Mutating a nanobody against a Clostridium septicum ASCH domain protein

The target was an ASCH domain-containing protein from Clostridium septicum: MVHIMKLNEREFENILFNNKILEVRLNDKKRRNIKPGDKIVFHKKNIILETIKVKVIRTYEFRTFNDVYSNFQSKLFGYPEKDKKQMLDLIYSIYTTKEEMYNGVKVIKFYII

The starting nanobody, numbered sequentially rather than by an antibody scheme, was: QVQLQESGGGLVQAGGSLRLSCTTSGLTDDDFLMSWFRQAPGEEREFVGAIILIVDSTDYADSVKGRFTISRDNAKNTFYLQMNSLKTEDTAVYYCAAVRMPTKKRRRPTFYWGQGTQVTVSS

Predicted structure:
Amino acid sequence: MVHIMKLNEREFENILFNNKILEVRLNDKKRRNIKPGDKIVFHKKNIILETIKVKVIRTYEFRTFNDVYSNFQSKLFGYPEKDKKQMLDLIYSIYTTKEEMYNGVKVIKFYII
Amino acid sequence: QVQLQESGGGLVQAGGSLRLSCTTSGLTDDDFLMSWFRQAPGEEREFVGAIILIVDSTDYADSVKGRFTISRDNAKNTFYLQMNSLKTEDTAVYYCAAVRMPTKKRRRPTFYWGQGTQVTVSS
């Protein structure tokens, strides 16, 4: 299966230039359908021409973002300069704790094909 | 070898319609997206719209949303730009472009351009 997902500019550039191999999202209905072996087409938000295709190696499910950043180094998300608190501050600027509690969290491990 | 050729340009009155064609070879849906750009005299090339082939997903510049539509005919290896409700500011040379997505070894997209076709919208 091939999925399409948007990334902000920094996250997209992290895949290309900062060795990002993990993406974290709420584990909503759309994300629950992503399986190992699937492909993801990422593009920059509002810039369809900036597009990259990746293959899913593995997925992980967690209850909280805190659990995610306890189990994976920030460099794997493309942020070698950030510690856990900084990563949590970043992700909670995007998602609420209510959304986190309702959906849980999914981590997608991938590589550029 | 990637090859692109535009056709279907011409003179049309404002409010009219025109369909451009881009005949292609050397593309795969897995590795490419297709796009249209335009360039008025003395201006830089401007994005018009694109289609990500593997997921059949389209997007357009705000200036043309609702008026222009990208489609394809796989049997003819041809992409189309249907332009409706044309305005004088749509006057430009229109280019189709194939964009090869980045790979593990090549971390930048590669653009392949056609030669262009002139569209002139008269008042």
């Amino acid at each position: 299966m091939v999925h399409i997902m948007k990334l902000n500019e920094r996250e997209f550039e992290n895949i290309l230039f900062n060795n990002k191999i993990l993406e974290v999202r709420l584990n909503d209905k759309k994300r629950r359908n992503i399986k190992p072996g699937d492909k993801i087409v990422f593009h920059k938000k509002n810039i369809i021409l900036e597009t990259i295709k990746v293959k899913v190696i593995r997925t992980y499910e967690f209850r909280t973002f805190n659990d995610v950043y306890s189990n994976f180094q920030s460099k794997l998300f493309g942020y070698p300069e950030k510690d856990k608190k900084q990563m949590l501050d970043l992700i909670y600027s995007i998602y609420t704790t209510k959304e986190e509690m309702y959906n849980g969290v999914k981590v997608i491990k991938f590589y550029i094909i | 070898q990637v090859q692109l050729q535009e056709s279907g340009g011409g003179l049309v009155q404002a409010g009219g319609s025109l369909r451009l064609s881009c005949t292609t070879s050397g593309l795969t849906d897995d590795d490419f997206l297709m796009s249209w750009f335009r360039q008025a005299p003395g201006e830089e090339r401007e994005f018009v719209g694109a289609i990500i082939l593997i997921v059949d997903s389209t997007d357009y510049a705000d200036s043309v949303k609702g008026r222009f539509t990208i489609s394809r005919d796989n049997a003819k290896n041809t992409f189309y730009l249907q332009m409706n409700s044309l305005k004088t500011e749509d006057t430009a040379v229109y280019y189709c472009a194939a964009v090869r997505m980045p790979t593990k070894k090549r971390r930048r997209p590669t653009f392949y351009w056609g030669q262009g076709t002139q569209v002139t919208v008269s008042s």

All structures and changes in binding described here were predicted, not measured.

The first variant carried V55T in the nanobody's CDR2, where the valine rested against target residues V2 and I4. Predicted affinity fell sharply, and no reliable bound structure emerged. Threonine is about the size of valine, so the likely problem was placing a hydroxyl against two hydrophobic side chains.

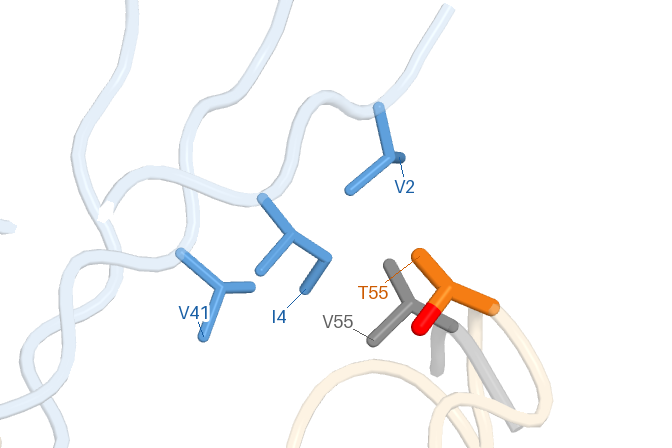
V55T beside target V2, I4 and V41, with the old side chain in gray, the new one in orange and target residues in blue. Throughout, dashed lines are the polar contacts of just the one model drawn; the text counts only contacts that most of the models share.

Next came R107S in CDR3, again on the starting design. The arginine hydrogen-bonded to the backbone of target L16 and leaned on target I112. The mutation was predicted to weaken binding greatly. The nanobody could not be placed with confidence, perhaps because a small polar serine offered little to this mostly nonpolar patch.

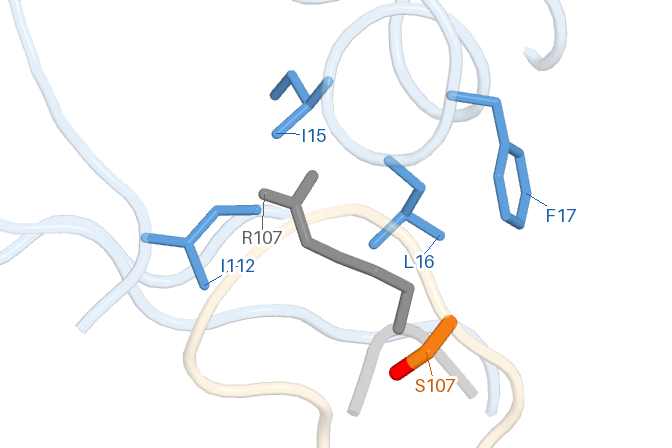
R107S laid onto the earlier design's pose, with target I15, L16, F17 and I112.

P102L replaced a CDR3 proline that touched target L16 and I52. Predicted affinity rose, and this variant became the current lead. The leucine contacted target F12, E50 and T51, and its backbone hydrogen-bonded to that of T51. Proline lacks a backbone NH and restricts the chain, so leucine may have both allowed this pairing and reached further into the site. Nanobody R107 also traded its earlier contacts for target F17, while nanobody F111 met target L49.

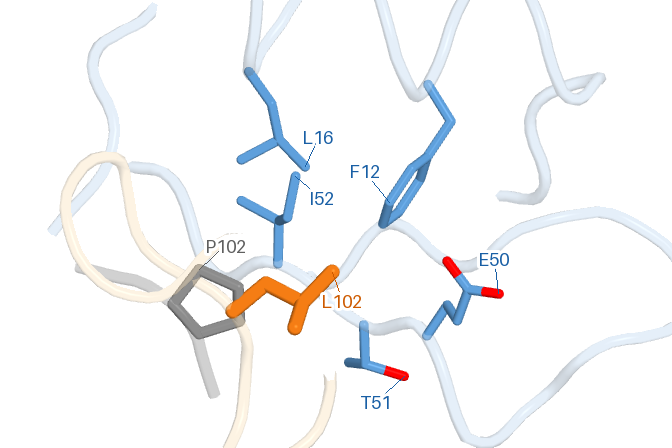
P102L with target F12, L16, E50, T51 and I52.

S35E, I52G and K104Y were then added together. In the nanobody, S35 grazed target L49, I52 sat against target V41 and I48, and K104 hydrogen-bonded to target N19 while touching target I112. The result was a large predicted loss, with no dependable model of the complex. Stripping away the isoleucine's hydrophobic side chain was a plausible cause, but the three effects could not be separated.

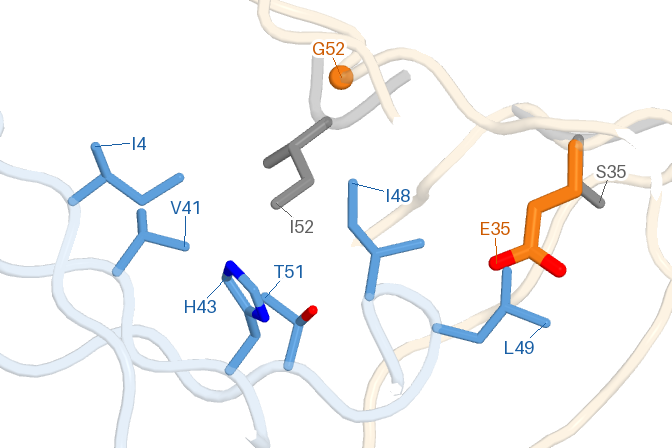
I52G and S35E laid onto the earlier design's pose, near target V41, I48 and L49.

R107P changed the arginine that now lay against target F17. It was predicted to strengthen binding and joined P102L in the current lead. Proline kept the F17 contact, and new ones appeared between nanobody I52 and target T51, nanobody M101 and target K53, and nanobody P109 and target E50. Unlike serine, proline offers a nonpolar ring and may have steadied the loop, although serine had been tried before P102L altered the surroundings.

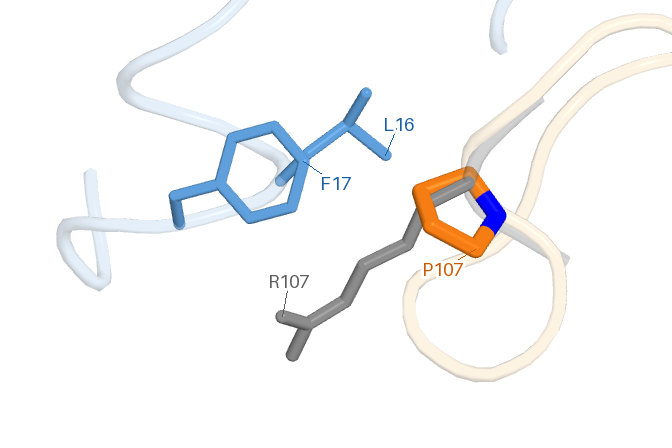
R107P with target L16 and F17.

In CDR2, S57M lengthened a serine that only brushed target I4 and I48. Predicted affinity was essentially unchanged, so the mutation was not kept. Methionine reached target I4 and H43, but nanobody I52 lost touch with target V41, and the two changes may have cancelled out.

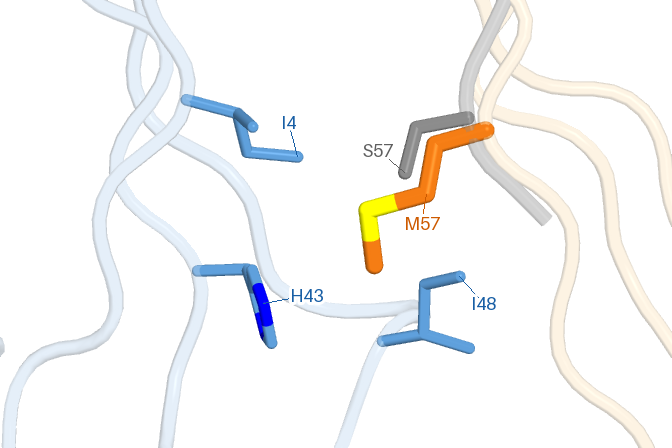
S57M with target I4, H43 and I48.

P109N swapped out the CDR3 proline lying against target E50. Predicted binding stayed about level, and the current lead stood. Asparagine made only glancing contact with target L49 and E50. Nanobody L33 picked up target I48, while nanobody M101 let go of target K53. The proline's contact apparently mattered little.

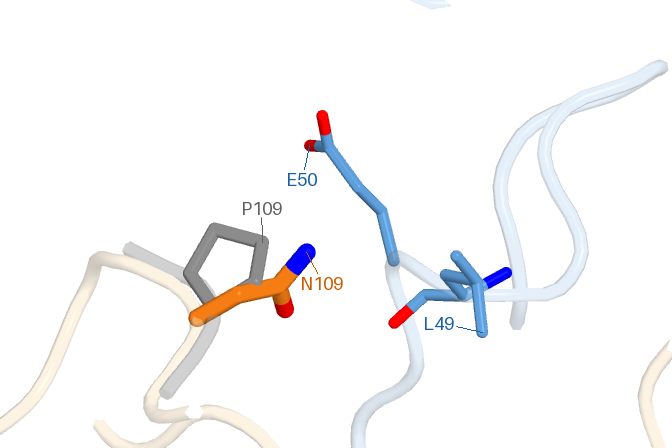
P109N with target L49 and E50.

Another variant combined A50Y, L102R and P107I. Nanobody A50 lay at the edge of target I48 and L49, and nanobody P107 touched target F17. The leucine at 102 now contacted target F12, L16 and E50, alongside its backbone bond to T51. Predicted affinity was far lower, and the binding mode was uncertain. A charge in the leucine's largely hydrophobic site could have been responsible, as could crowding by tyrosine or loss of the proline.

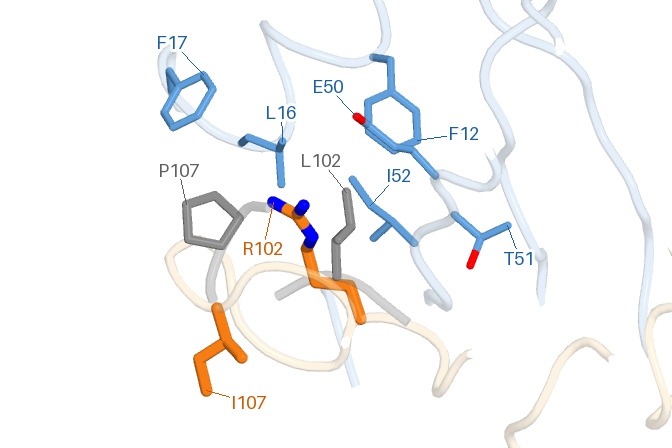
L102R and P107I with target F12, L16, F17, E50 and T51.

D31N, S57L and V99H changed one position in each CDR. The aspartate formed a salt bridge with target K53, the serine skimmed target I4 and I48, and the valine scarcely reached target L49. Together they gave a predicted gain, and all three entered the current lead.

The asparagine hydrogen-bonded to target K53, the leucine settled on target I4, and the histidine both pressed against target L49 and hydrogen-bonded to its backbone. These additions may have outweighed the loss of the salt bridge and of contacts from nanobody D30, F37 and P109. No single mutation could be credited, and methionine at 57 had already reached target I4 without a predicted benefit.

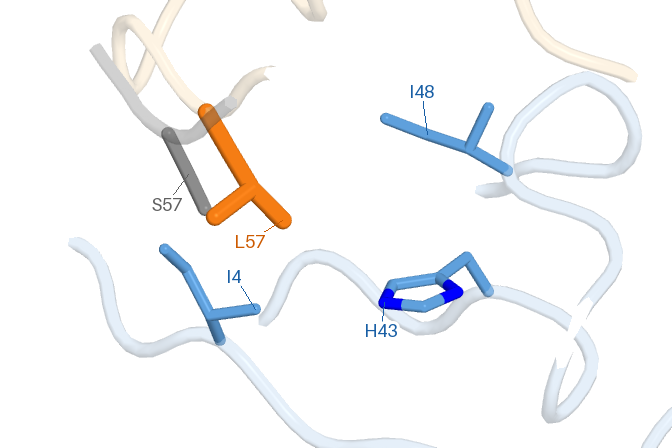
S57L with target I4, H43 and I48.

A50D, V55T and F111W followed. The alanine lightly touched target I48 and L49, the valine still covered target V2 and I4, and the phenylalanine by now only grazed target L49. Predicted affinity dropped steeply, leaving no trustworthy bound arrangement. V55T alone had caused a large predicted loss earlier and may have sufficed here, so little could be learned about the other two.

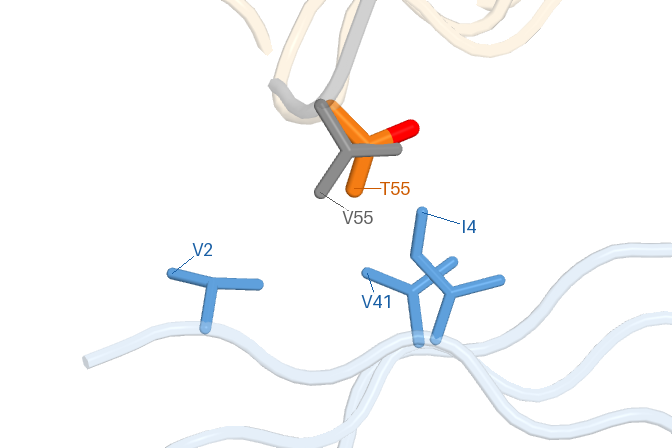
V55T laid onto the earlier design's pose, with target V2, I4 and V41.

The next variant carried N31T, D59V and L102F. The asparagine hydrogen-bonded to target K53, the aspartate rested on target I48, and the leucine sat among target F12, L16 and E50. This set was predicted to weaken binding severely, and no clear complex formed in the model. Phenylalanine may have been too bulky for the leucine's site, though either of the other mutations could have contributed.

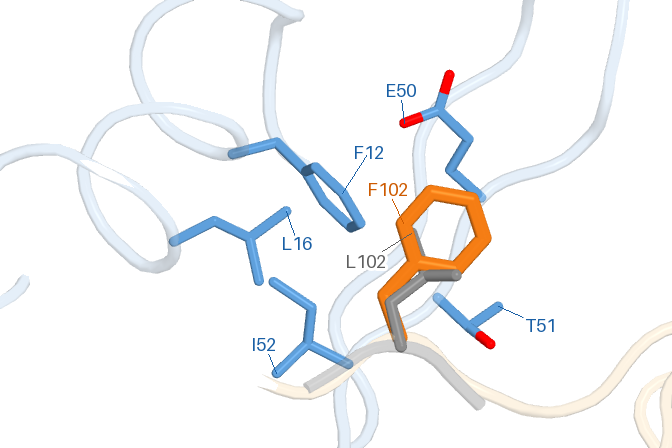
L102F with target F12, L16, E50, T51 and I52.

R108G removed a CDR3 side chain that formed a salt bridge with target E13 and lay against target F17, but also sat near the like charge of target K44. The predicted loss was large. Glycine made no lasting contact with the target. The arginine's salt bridge and packing probably outweighed any repulsion, and glycine may also have loosened the loop.

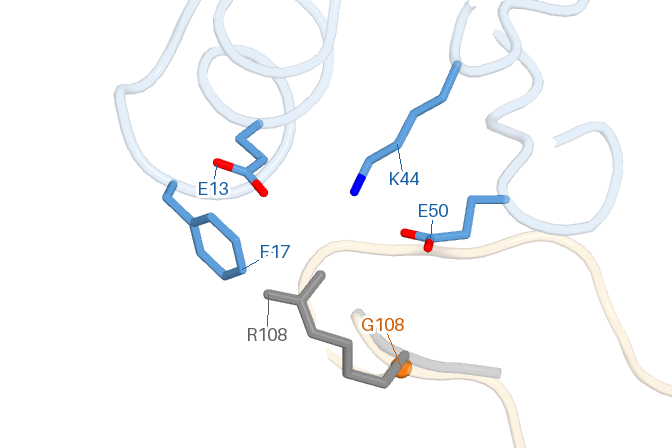
R108G with target E13, F17, K44 and E50.

L33A shortened the CDR1 leucine that lay across target L49 and T51. Predicted affinity was much lower than for the current lead. Alanine had no consistent target contact, and in CDR2, I52 lost target V41 while V55 lost target I4. New contacts from nanobody I54 to target K53 and from nanobody P109 to target E50 did not compensate. The leucine seemed to help seat the neighboring loop as well as supplying its own packing.

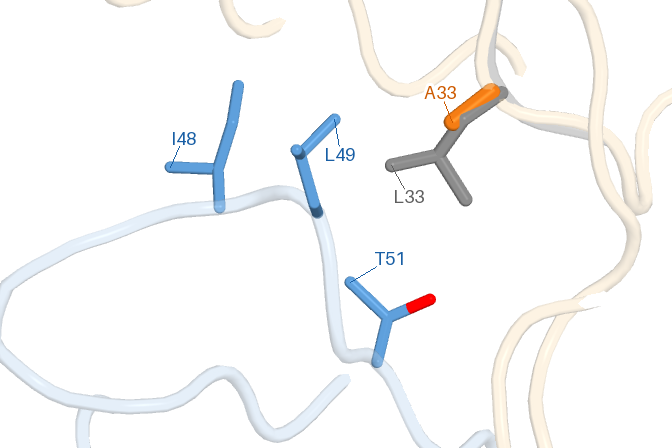
L33A with target I48, L49 and T51.

S35E, T58I and L102Y were tried as a group. The serine and threonine made marginal contact with target L49 and I48, respectively, and the leucine occupied its site by target F12, L16 and E50. Predicted affinity fell a long way, with no convincing placement of the nanobody. An oversized ring at 102 or a charge near target L49 could have explained it, but neither was tested alone.

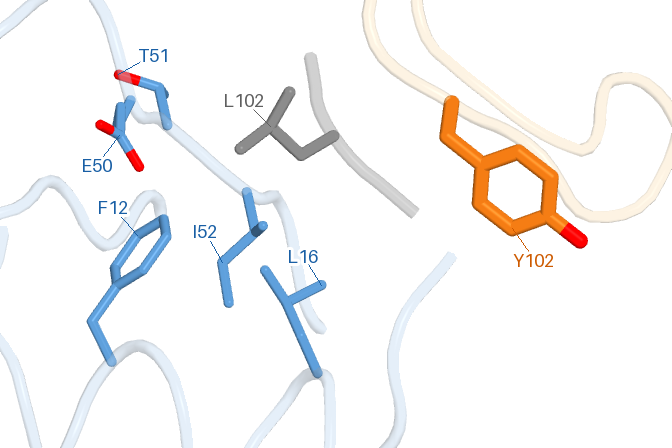
L102Y laid onto the earlier design's pose, with target F12, L16, E50, T51 and I52.

I52V, V55L and P107M exchanged nonpolar residues for other nonpolar ones. The isoleucine touched target V41, I48 and T51, the valine touched target V2 and I4, and the proline touched target F17. Binding was predicted to weaken greatly. Nanobody V52 retained only target I48, nanobody L55 added target V41, and the methionine stayed on F17. Nanobody L102 gained packing with target T51, but both it and nanobody K104 lost target L16. Shape therefore appeared to matter as well as hydrophobicity.

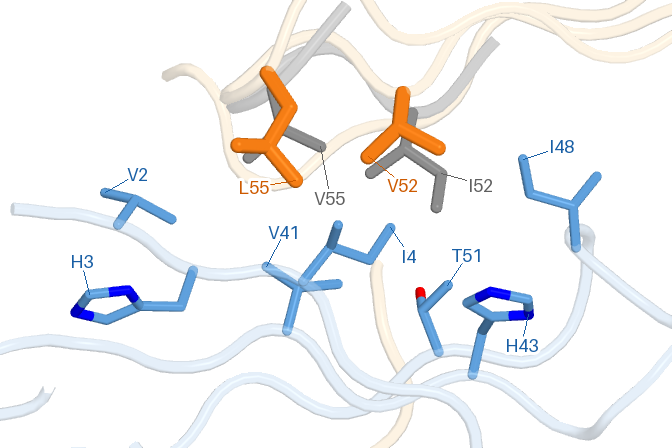
V55L and I52V with target V2, I4, V41, I48 and T51.

L33R put an arginine in place of the leucine on target L49 and T51. It brought a large predicted loss, and the bound geometry could not be resolved. Together with L33A, this suggested that the site needed a side chain both sizeable and nonpolar.

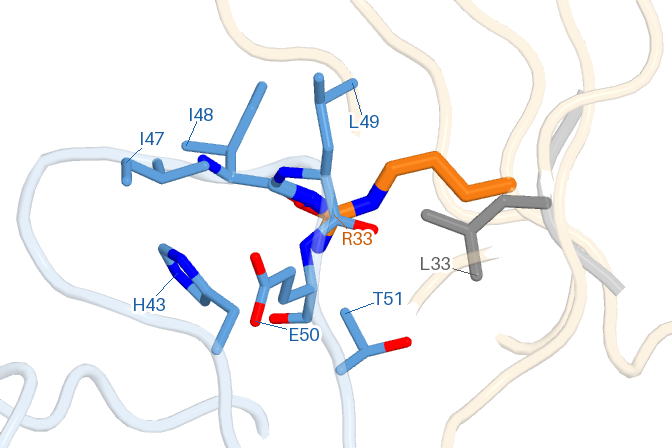
L33R with target I48, L49, E50 and T51.

The best design overall carried D31N, S57L, V99H, P102L and R107P. Its predicted affinity was far higher than that of the starting nanobody, and its interface was modelled with confidence.

Its sequence was: QVQLQESGGGLVQAGGSLRLSCTTSGLTDDNFLMSWFRQAPGEEREFVGAIILIVDLTDYADSVKGRFTISRDNAKNTFYLQMNSLKTEDTAVYYCAAHRMLTKKRPRPTFYWGQGTQVTVSS

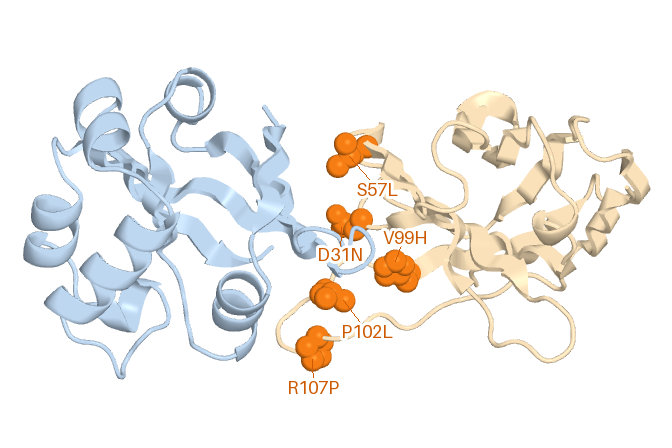
The final complex, with the target in pale blue, the nanobody in pale orange and side chains that differ from the start as orange spheres.

The predictions favored a binder that closely fitted the target's hydrophobic strands and its I48–L49 loop. The clearest cases were the nanobody's leucine at 33, on target L49 and T51, and its valine at 55, on target V2 and I4. Isoleucine at 52 spanned target V41, I48 and T51, although it was only ever changed alongside other positions. Asparagine at 31, leucine at 57 and histidine at 99 were favored as a set, offering hydrogen bonds and further packing.

Toward the target's helix, the predictions favored a CDR3 with leucine at 102, reaching target F12 and L16 and pairing its backbone with target T51. They also favored proline at 107 against target F17, and arginine at 108 opposite target E13. The changes to avoid were a polar residue at 55, a small or charged one at 33, serine at 107 and glycine at 108. Aromatic or charged residues at 102 also looked unpromising, though that evidence came only from combined mutations.